# Mutations in a minibinder against a CoaBC enzyme

The target is phosphopantothenoylcysteine decarboxylase/phosphopantothenate--cysteine ligase (CoaBC) from Micrococcales, possibly a single domain of it.

Target sequence: MARLRPRRLGLARGHLLLVVTGALAARSAPDLVEAVRAWYPDVTVRVLVTEAAQRFVTPTLLRVASRQPVVGPGWTDGHDHAVPHRELAAWADVVLVYPASGNTTAKLAAGIGDCLALATVQDAECPVVLAPGPSPGFAGRRIHQDNVRRLRESGYLVLDPVPGRAASDGTVGPFTPPPPEDLLMAIAGAVLVADPV

Starting binder sequence: SLRDRVVAAGYSESEIAHILFSDAILSLQDYLEKYGGEPPSEARRELIRILRKILDSYFRGDYKKVVEYYDEFMKVLKAAQ

Here is the predicted structure of the unmutated complex.
């Protein structure tokens, strides 16, 4: 079935903050950024990485894809902000955490902000969308499901992994973040429902 | 209706929910382009309220609720045009 994408993301200034954390899907983040920029030329994507994300994707690939300096993983890396987590959070019209690793999911659920990425996500007043990418063995565990439930109750928009075929090996299962079109539809929806009524 | 067509086509419950979730979002974007104004109308407020229920249900995997709220959403949308 052909997947639809929104005509617009609805971002007031076109500012998308992409937070890349340490799970296998991080390898696809440059392609996601290129797709967003190609489909929505007025959107600026800034990328913030965790230390663990760098095991799966290089900051160089992310910088090439986004045409922006890559922020993180350290508090002073890739920016000139005096108070980086607050300034990045205020810059964003939407925050997308892709992938949200099991570690990131757990720390956000516990309110831990011990790195620039976590502090930034927790300071955001815009919609925050999480695309979970836990390991297959962890994805089904009750503790992970409780973390996801707690995040939803706290106002995060947490996507389910989709049943899908991994492009690299053809493996099918609920372990893959949604394809870009579905991610962008979720972002558009998150922005619409955040509109003051 | 789109709902009737996708049910008849034999898609899985999750695929049906995804199609309807997407259609609600696209329909609200189109509605706001045509009728968006200040102050927000009662129809606009109601559509956003129902869309929030669709999103919450979809993200929880409660696909039956997605279909129910989609039907409610489309009734309000039709009445507003």
């Amino acid at each position: 079935m052909a997947r639809l994408r929104p005509r617009r993301l609805g971002l007031a200034r076109g500012h998308l903050l992409l937070v890349v954390t340490g799970a296998l899907a991080a390898r696809s983040a440059p392609d996601l950024v290129e797709a967003v920029r190609a489909w929505y030329p007025d959107v600026t994507v800034r990328v913030l990485v965790t230390e663990a994300a760098q095991r799966f994707v290089t900051p160089t690939l992310l910088r090439v894809a986004s045409r922006q300096p890559v922020v993180g993983p350290g508090w002073t890396d890739g920016h000139d902000h005096a108070v980086p987590h607050r300034e990045l959070a205020a810059w964003a019209d939407v925050v997308l955490v892709y992938p949200a690793s099991g570690n990131t999911t757990a720390k956000l659920a516990a309110g831990i902000g011990d790195c620039l990425a976590l502090a930034t996500v927790q300071d955001a007043e815009c919609p925050v969308v999480l695309a979970p990418g836990p390991s297959p063995g962890f994805a089904g565990r009750r503790i992970h499901q409780d973390n996801v439930r707690r995040l939803r109750e706290s106002g995060y928009l947490v996507l389910d992994p989709v049943p899908g075929r991994a492009a690299s090996d053809g493996t099918v299962g609920p372990f893959t973040p949604p394809p870009p079109e579905d991610l962008l539809m979720a972002i558009a929806g998150a922005v619409l429902v955040a509109d003051p009524v | 209706s789109l709902r009737d067509r996708v049910v008849a086509a034999g898609y899985s419950e999750s695929e049906i929910a995804h199609i309807l979730f997407s259609d609600a979002i696209l329909s609200l974007q189109d509605y706001l382009e045509k009728y968006g104004g200040e102050p927000p109308s009662e129809a606009r407020r109601e559509l956003i309220r129902i869309l929030r229920k669709i999103l919450d249900s979809y993200f929880r995997g409660d696909y039956k609720k997605v279909v129910e709220y989609y039907d409610e959403f489309m009734k309000v949308l039709k009445a507003a045009q």

All structures and binding effects described here are computed predictions, not measurements.

Trial 1. If the mutation of leucine 28 to methionine is introduced into the starting binder, predicted binding stays about the same. Both side chains pack from the binder's second helix against target Leu192, and binder Phe21 gains a contact with target Met185. Either hydrophobic residue appears to serve, and the starting design remains the running best.

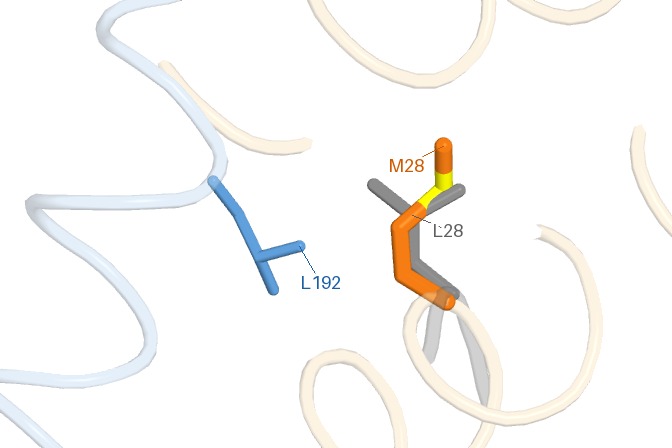
Leucine 28 to methionine beside target Leu192, with the old side chain gray, the new one orange and target residues blue. In every panel, a dashed line is a polar contact in that particular model; the text counts only contacts that most of the models share.

Trial 2. Bearing the substitution of isoleucine 19 to tyrosine, the binder is predicted to bind with essentially unchanged strength. Also in the second helix, this position rests against Met1 at the target's N-terminus. The larger aromatic ring keeps that contact without finding another, and the mutation is not kept.

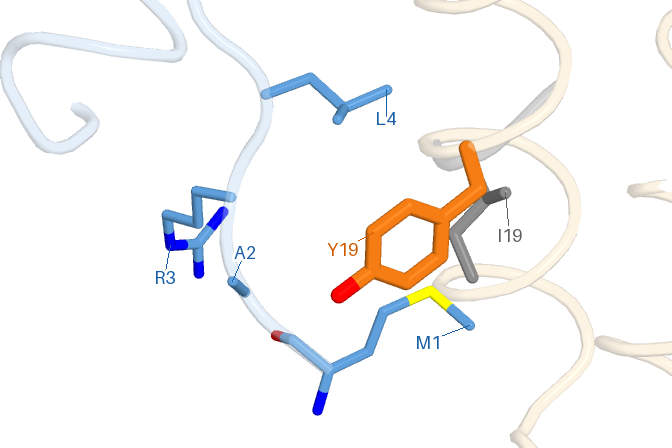
Isoleucine 19 to tyrosine, with target Met1, Ala2, Arg3 and Leu4.

Trial 3. As a variant of the running best, glycine 61 to serine is predicted to be about equally effective. Gly61, in a binder loop, only grazes target Asp160, whereas serine forms a hydrogen bond to it. The bond may do little more than replace one to water. Glycine stays.

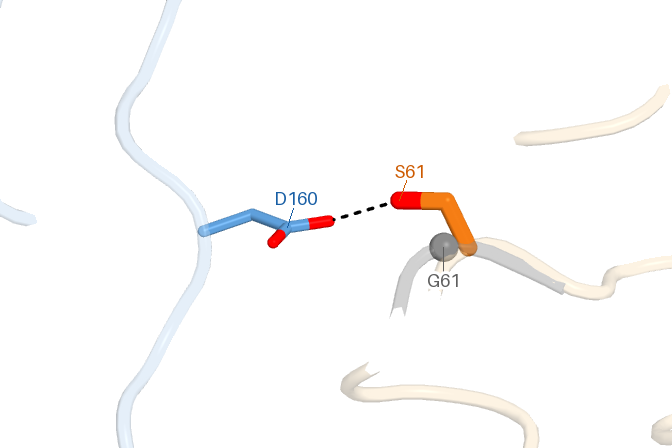
Glycine 61 to serine, with target Asp160.

Trial 4. If glutamine 29 is mutated to asparagine, binding is expected to weaken. From the second helix, Gln29 hydrogen-bonds to the backbone of target Arg8 and packs against target Leu192, bridging the N-terminal loop and a C-terminal helix. Asparagine, one methylene shorter, merely brushes these residues and target Pro6, suggesting that reach matters. Binder His18 also loses its hydrogen bond to target Arg3. Glutamine is retained.

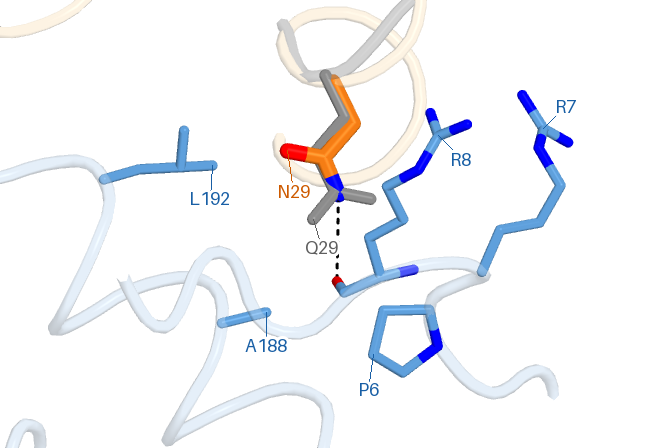
Glutamine 29 to asparagine, with target Pro6, Arg7, Arg8, Ala188 and Leu192.

Trial 5. With tyrosine 63 changed to leucine, the binder shows similar predicted binding. Tyr63, in the fourth helix, has only a glancing contact with target Asp160, and leucine has no persistent contact. The bond from binder His18 to target Arg3 disappears again, so its loss alone probably does not explain trial 4. The running best stands.

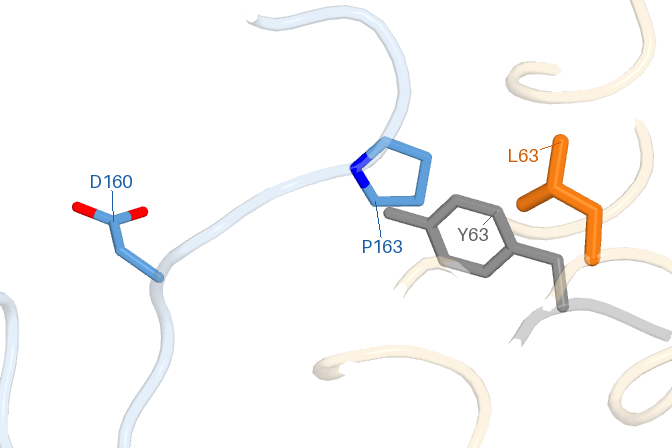
Tyrosine 63 to leucine, with target Asp160 and Pro163.

Trial 6. The variant carrying serine 22 to asparagine is predicted to be a stronger binder than the running best. Both residues pack from the second helix against target Met185, and the only other change is the loss of the bond between binder His18 and target Arg3. The contacts do not explain the gain, although a larger side chain may fill the space better. This variant becomes the running best.

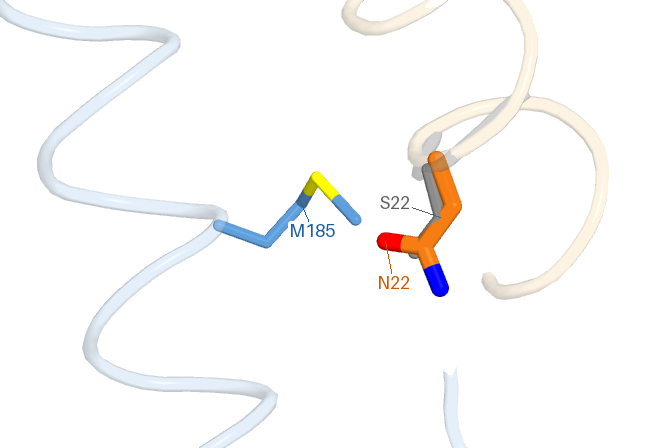
Serine 22 to asparagine, with target Met185.

Trial 7. If glutamate 33 is mutated to glutamine, modelled binding holds roughly steady. A salt bridge from the second helix to target Arg8 becomes a hydrogen bond. Binder Leu26 and Gln29 gain contacts with target Arg7, while Gln29 loses target Leu192 and binder Ile48 loses target Asp195. The negative charge seems dispensable when a polar partner for the arginine remains. The mutation is not adopted.

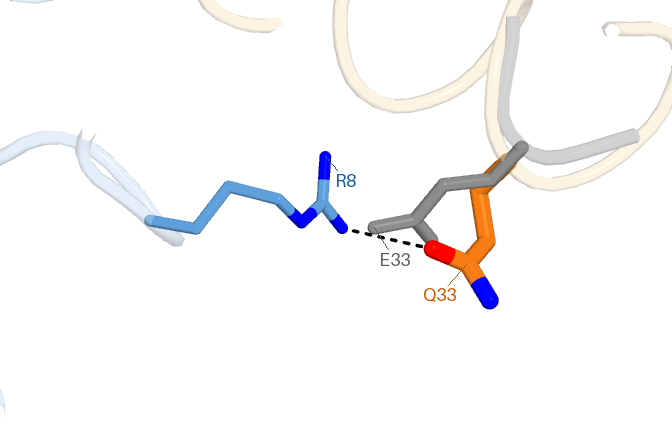
Glutamate 33 to glutamine, with target Arg8.

Trial 8. Bearing tyrosine 11 to leucine, the binder is expected to bind about as strongly as before. Tyr11 lies in a loop and packs against target Met1, while leucine makes no lasting contact. This packing appears to contribute little, perhaps because chain ends tend to be mobile. Tyrosine stays.

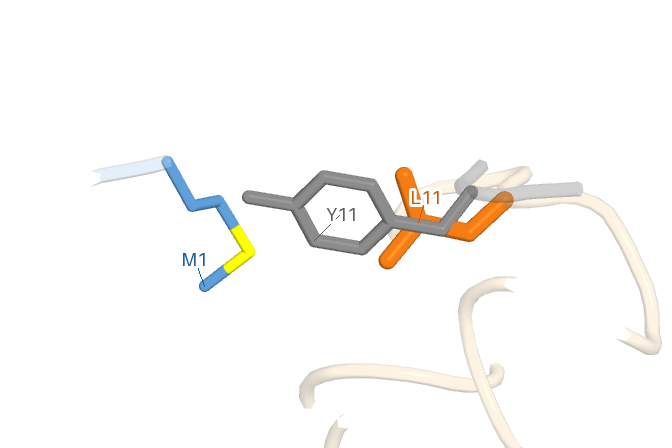
Tyrosine 11 to leucine, with target Met1.

Trial 9. As a variant of the running best, isoleucine 19 to phenylalanine is a comparable binder in the prediction. Like isoleucine and the tyrosine of trial 2, phenylalanine packs against target Met1. An aromatic ring brings no evident advantage here, with or without a hydroxyl, and the running best is unchanged.

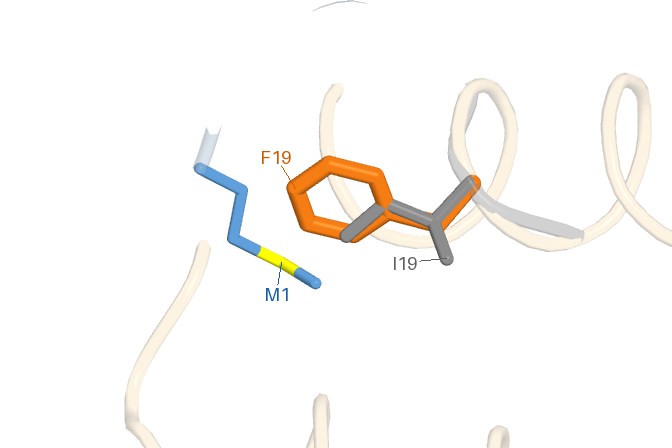
Isoleucine 19 to phenylalanine, with target Met1.

Trial 10. If leucine 51 is mutated to valine, predicted binding weakens. Leu51, in the third helix, covers both Leu192 and Val193 on the target's helix. The shorter valine reaches only Val193, and binder Ile48 loses its contact with target Asp195. Poorer coverage of this hydrophobic patch is a likely cause, and valine's lower helix propensity may contribute. Leucine is retained.

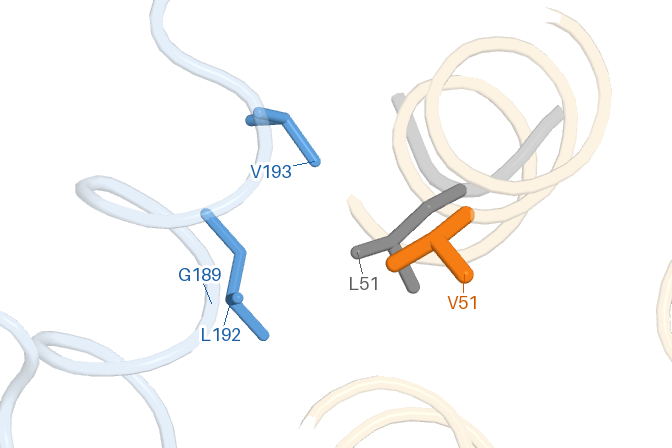
Leucine 51 to valine, with target Gly189, Leu192 and Val193.

Trial 11. Carrying tyrosine 11 to tryptophan, the binder has much the same computed affinity. The larger ring packs against target Met1, as tyrosine does. Together with trial 8, this suggests that the loop position is fairly indifferent to side-chain size. The mutation is not carried forward.

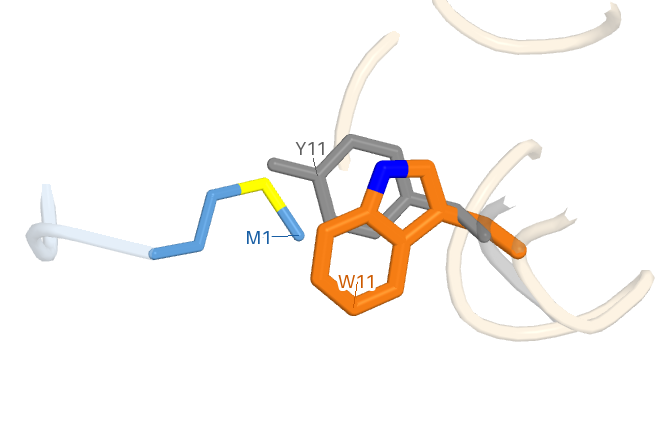
Tyrosine 11 to tryptophan, with target Met1.

Trial 12. The asparagine 22 to leucine variant is predicted to bind about as well as the running best. Leucine keeps target Met185 and adds target Leu4, Arg5 and Pro6, while binder His18 gains bonds to target Arg3 and the Leu4 backbone. However, binder Leu26, Leu55 and Phe59 lose contacts with target Met185, Val193 and Arg152, respectively. These changes may cancel. Since leucine matches asparagine, size rather than polarity may underlie the gain over serine. Asparagine stays.

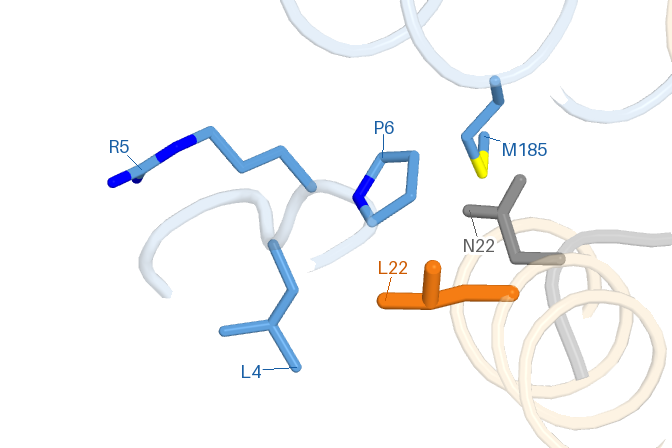
Asparagine 22 to leucine, with target Leu4, Arg5, Pro6 and Met185.

Trial 13. If glutamine 29 is mutated to tyrosine, binding is predicted to weaken sharply. Tyrosine hydrogen-bonds to the backbones of target Leu9 and Ala188 and packs against Ala188 and Leu192. The bond to the target's Arg8 backbone is lost, as is the packing of binder Ile48 on target Val193. The added contacts do not account for the result, though the rigid ring may fit poorly between loop and helix. Both replacements at this position forfeit the Arg8 bond, which points to its importance. Glutamine remains.

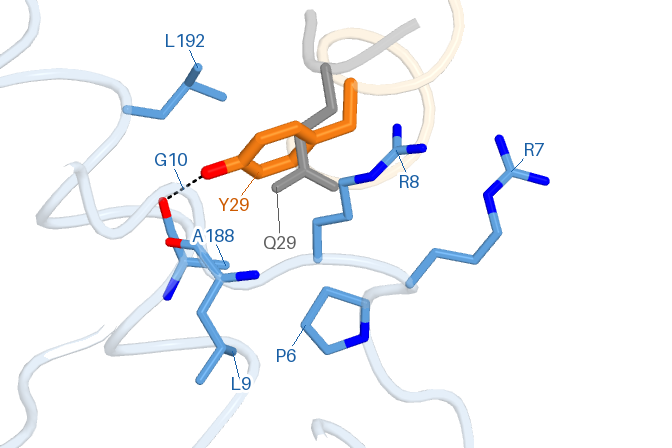
Glutamine 29 to tyrosine, with target Pro6 through Gly10, Ala188 and Leu192.

Trial 14. Bearing phenylalanine 59 to arginine, the binder is expected to bind less strongly. Phe59, in the third helix, packs against target Leu157 and Leu159. Arginine keeps Leu157 and the backbone hydrogen bond to target Arg152, but trades Leu159 for packing against Arg152. Binder Leu55 gains a contact with target Leu157. A charged side chain probably suits this hydrophobic surface poorly, especially beside another arginine. Phenylalanine is retained.

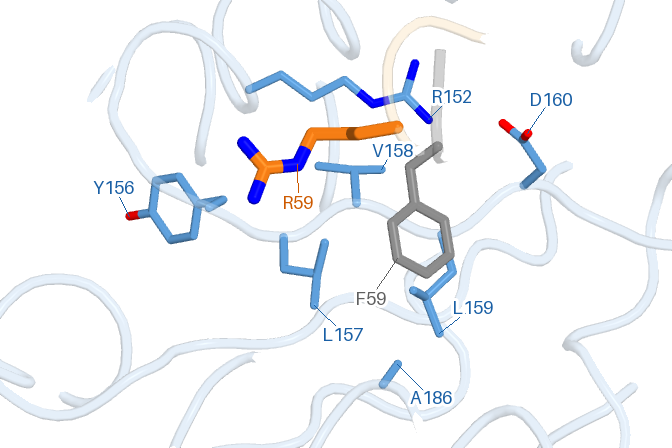
Phenylalanine 59 to arginine, with target Arg152, Tyr156 through Asp160, and Ala186.

Trial 15. As a variant of the running best, arginine 60 to serine is predicted to be similarly effective. Arg60, also in the third helix, makes only marginal contact with target Arg152, and serine makes no consistent contact. Unlike its neighbor, this position appears peripheral. The running best stands.

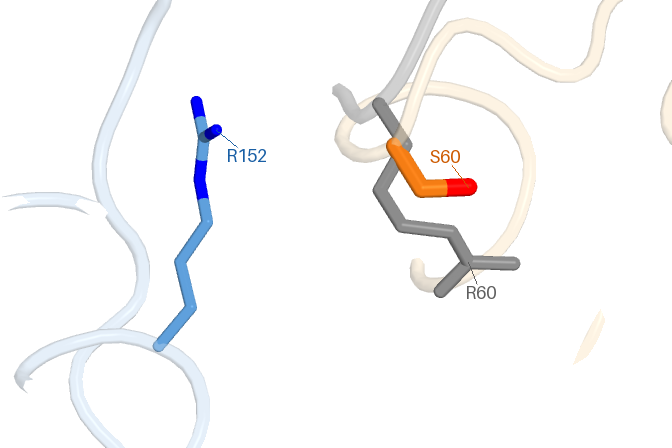
Arginine 60 to serine, with target Arg152.

Trial 16. If histidine 18 is mutated to tyrosine, computed binding changes little. His18, in the second helix, hydrogen-bonds to target Asp182. Tyrosine instead bonds to the backbone of target Leu4 and packs against Met1, Leu4, Glu181 and Met185. The binder shifts on the target: its Phe21, Ile25 and Leu26 gain contacts, while the three contacts lost in trial 12 are lost again. The rearrangement appears to be an even exchange, and histidine stays.

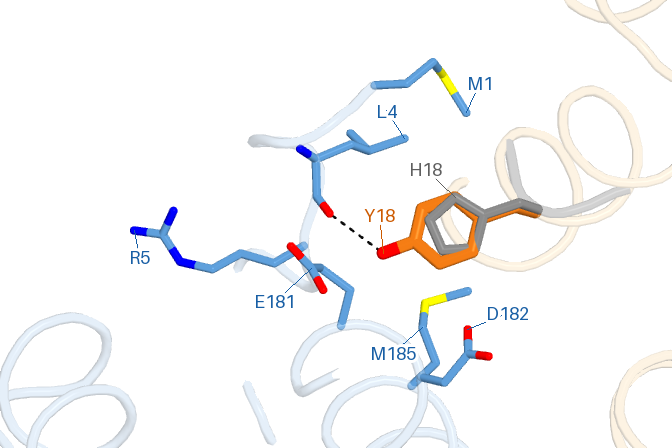
Histidine 18 to tyrosine, with the old binder laid onto the new pose and target Met1, Leu4, Arg5, Glu181, Asp182 and Met185 shown.

Trial 17. With arginine 44 changed to histidine, the binder retains about the same predicted strength. The salt bridge from the third helix to target Asp195 disappears, along with the packing of binder Ile48 against that residue. Near the target's C-terminus, this ion pair may be too exposed to water to add much. The mutation is not kept.

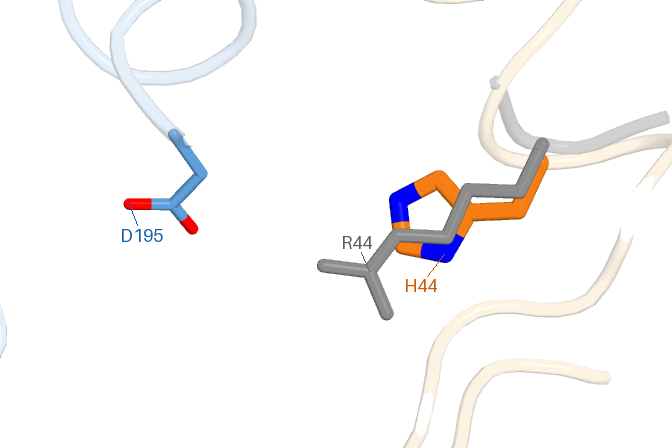
Arginine 44 to histidine, with target Asp195.

Trial 18. The leucine 26 to glutamine variant is predicted to be a stronger binder than the running best. Leu26 packs from the second helix against target Leu4 and Met185, whereas glutamine lies against target Pro6 and Arg7 and hydrogen-bonds to the Arg7 backbone. The pose shifts, and binder His18 gains contacts with target Met1, Arg3 and Leu4. Binder Ile25, Leu55 and Phe59 lose contacts with target Gly189, Val193 and Arg152, respectively. An amide suits a loop's exposed backbone and may help anchor it, though its effect cannot be separated from the shift. This variant becomes the running best.

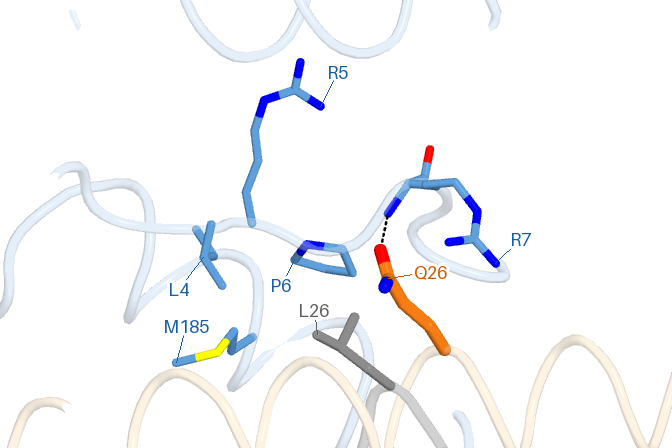
Leucine 26 to glutamine, with target Leu4 through Arg7 and Met185.

The best design overall carries two mutations, serine 22 to asparagine and leucine 26 to glutamine. It is predicted to bind far better than the starting design, with a confidently modelled interface.

Final binder sequence: SLRDRVVAAGYSESEIAHILFNDAIQSLQDYLEKYGGEPPSEARRELIRILRKILDSYFRGDYKKVVEYYDEFMKVLKAAQ

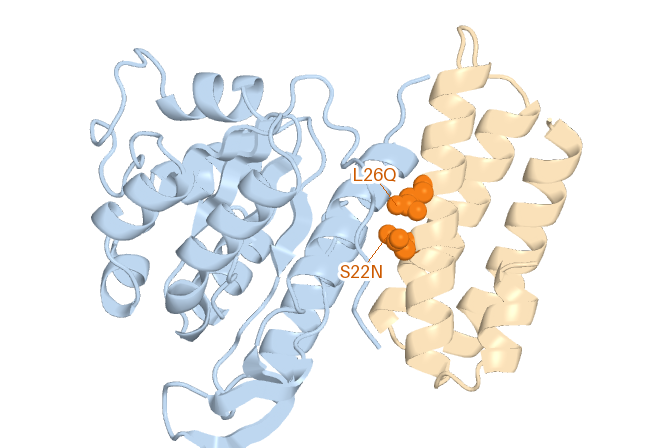
The final complex, with the target pale blue, the binder pale orange and the side chains that differ from the start as orange spheres.

The predictions favor a binder that pairs hydrogen bonds to the target's N-terminal loop with hydrophobic coverage of its C-terminal helix and an adjacent loop. Glutamines at binder positions 26 and 29 supply the bonds, reaching the backbones of target Arg7 and Arg8. Binder Leu51 covers target Leu192 and Val193, and binder Phe59 covers target Leu159 and Ala186. Binder position 22, beside target Met185, appears to prefer something larger than serine, with asparagine and leucine performing alike.

The changes to avoid, according to the predictions, are a shorter or bulky aromatic side chain at binder position 29, a shorter one at 51 and a positive charge at 59. The tested changes around target Met1 and Asp160 make little predicted difference, as does removing either the salt bridge from binder Glu33 or that from Arg44. Added contacts alone are a poor guide: the predictions favor side chains whose length and chemistry fit the central sites.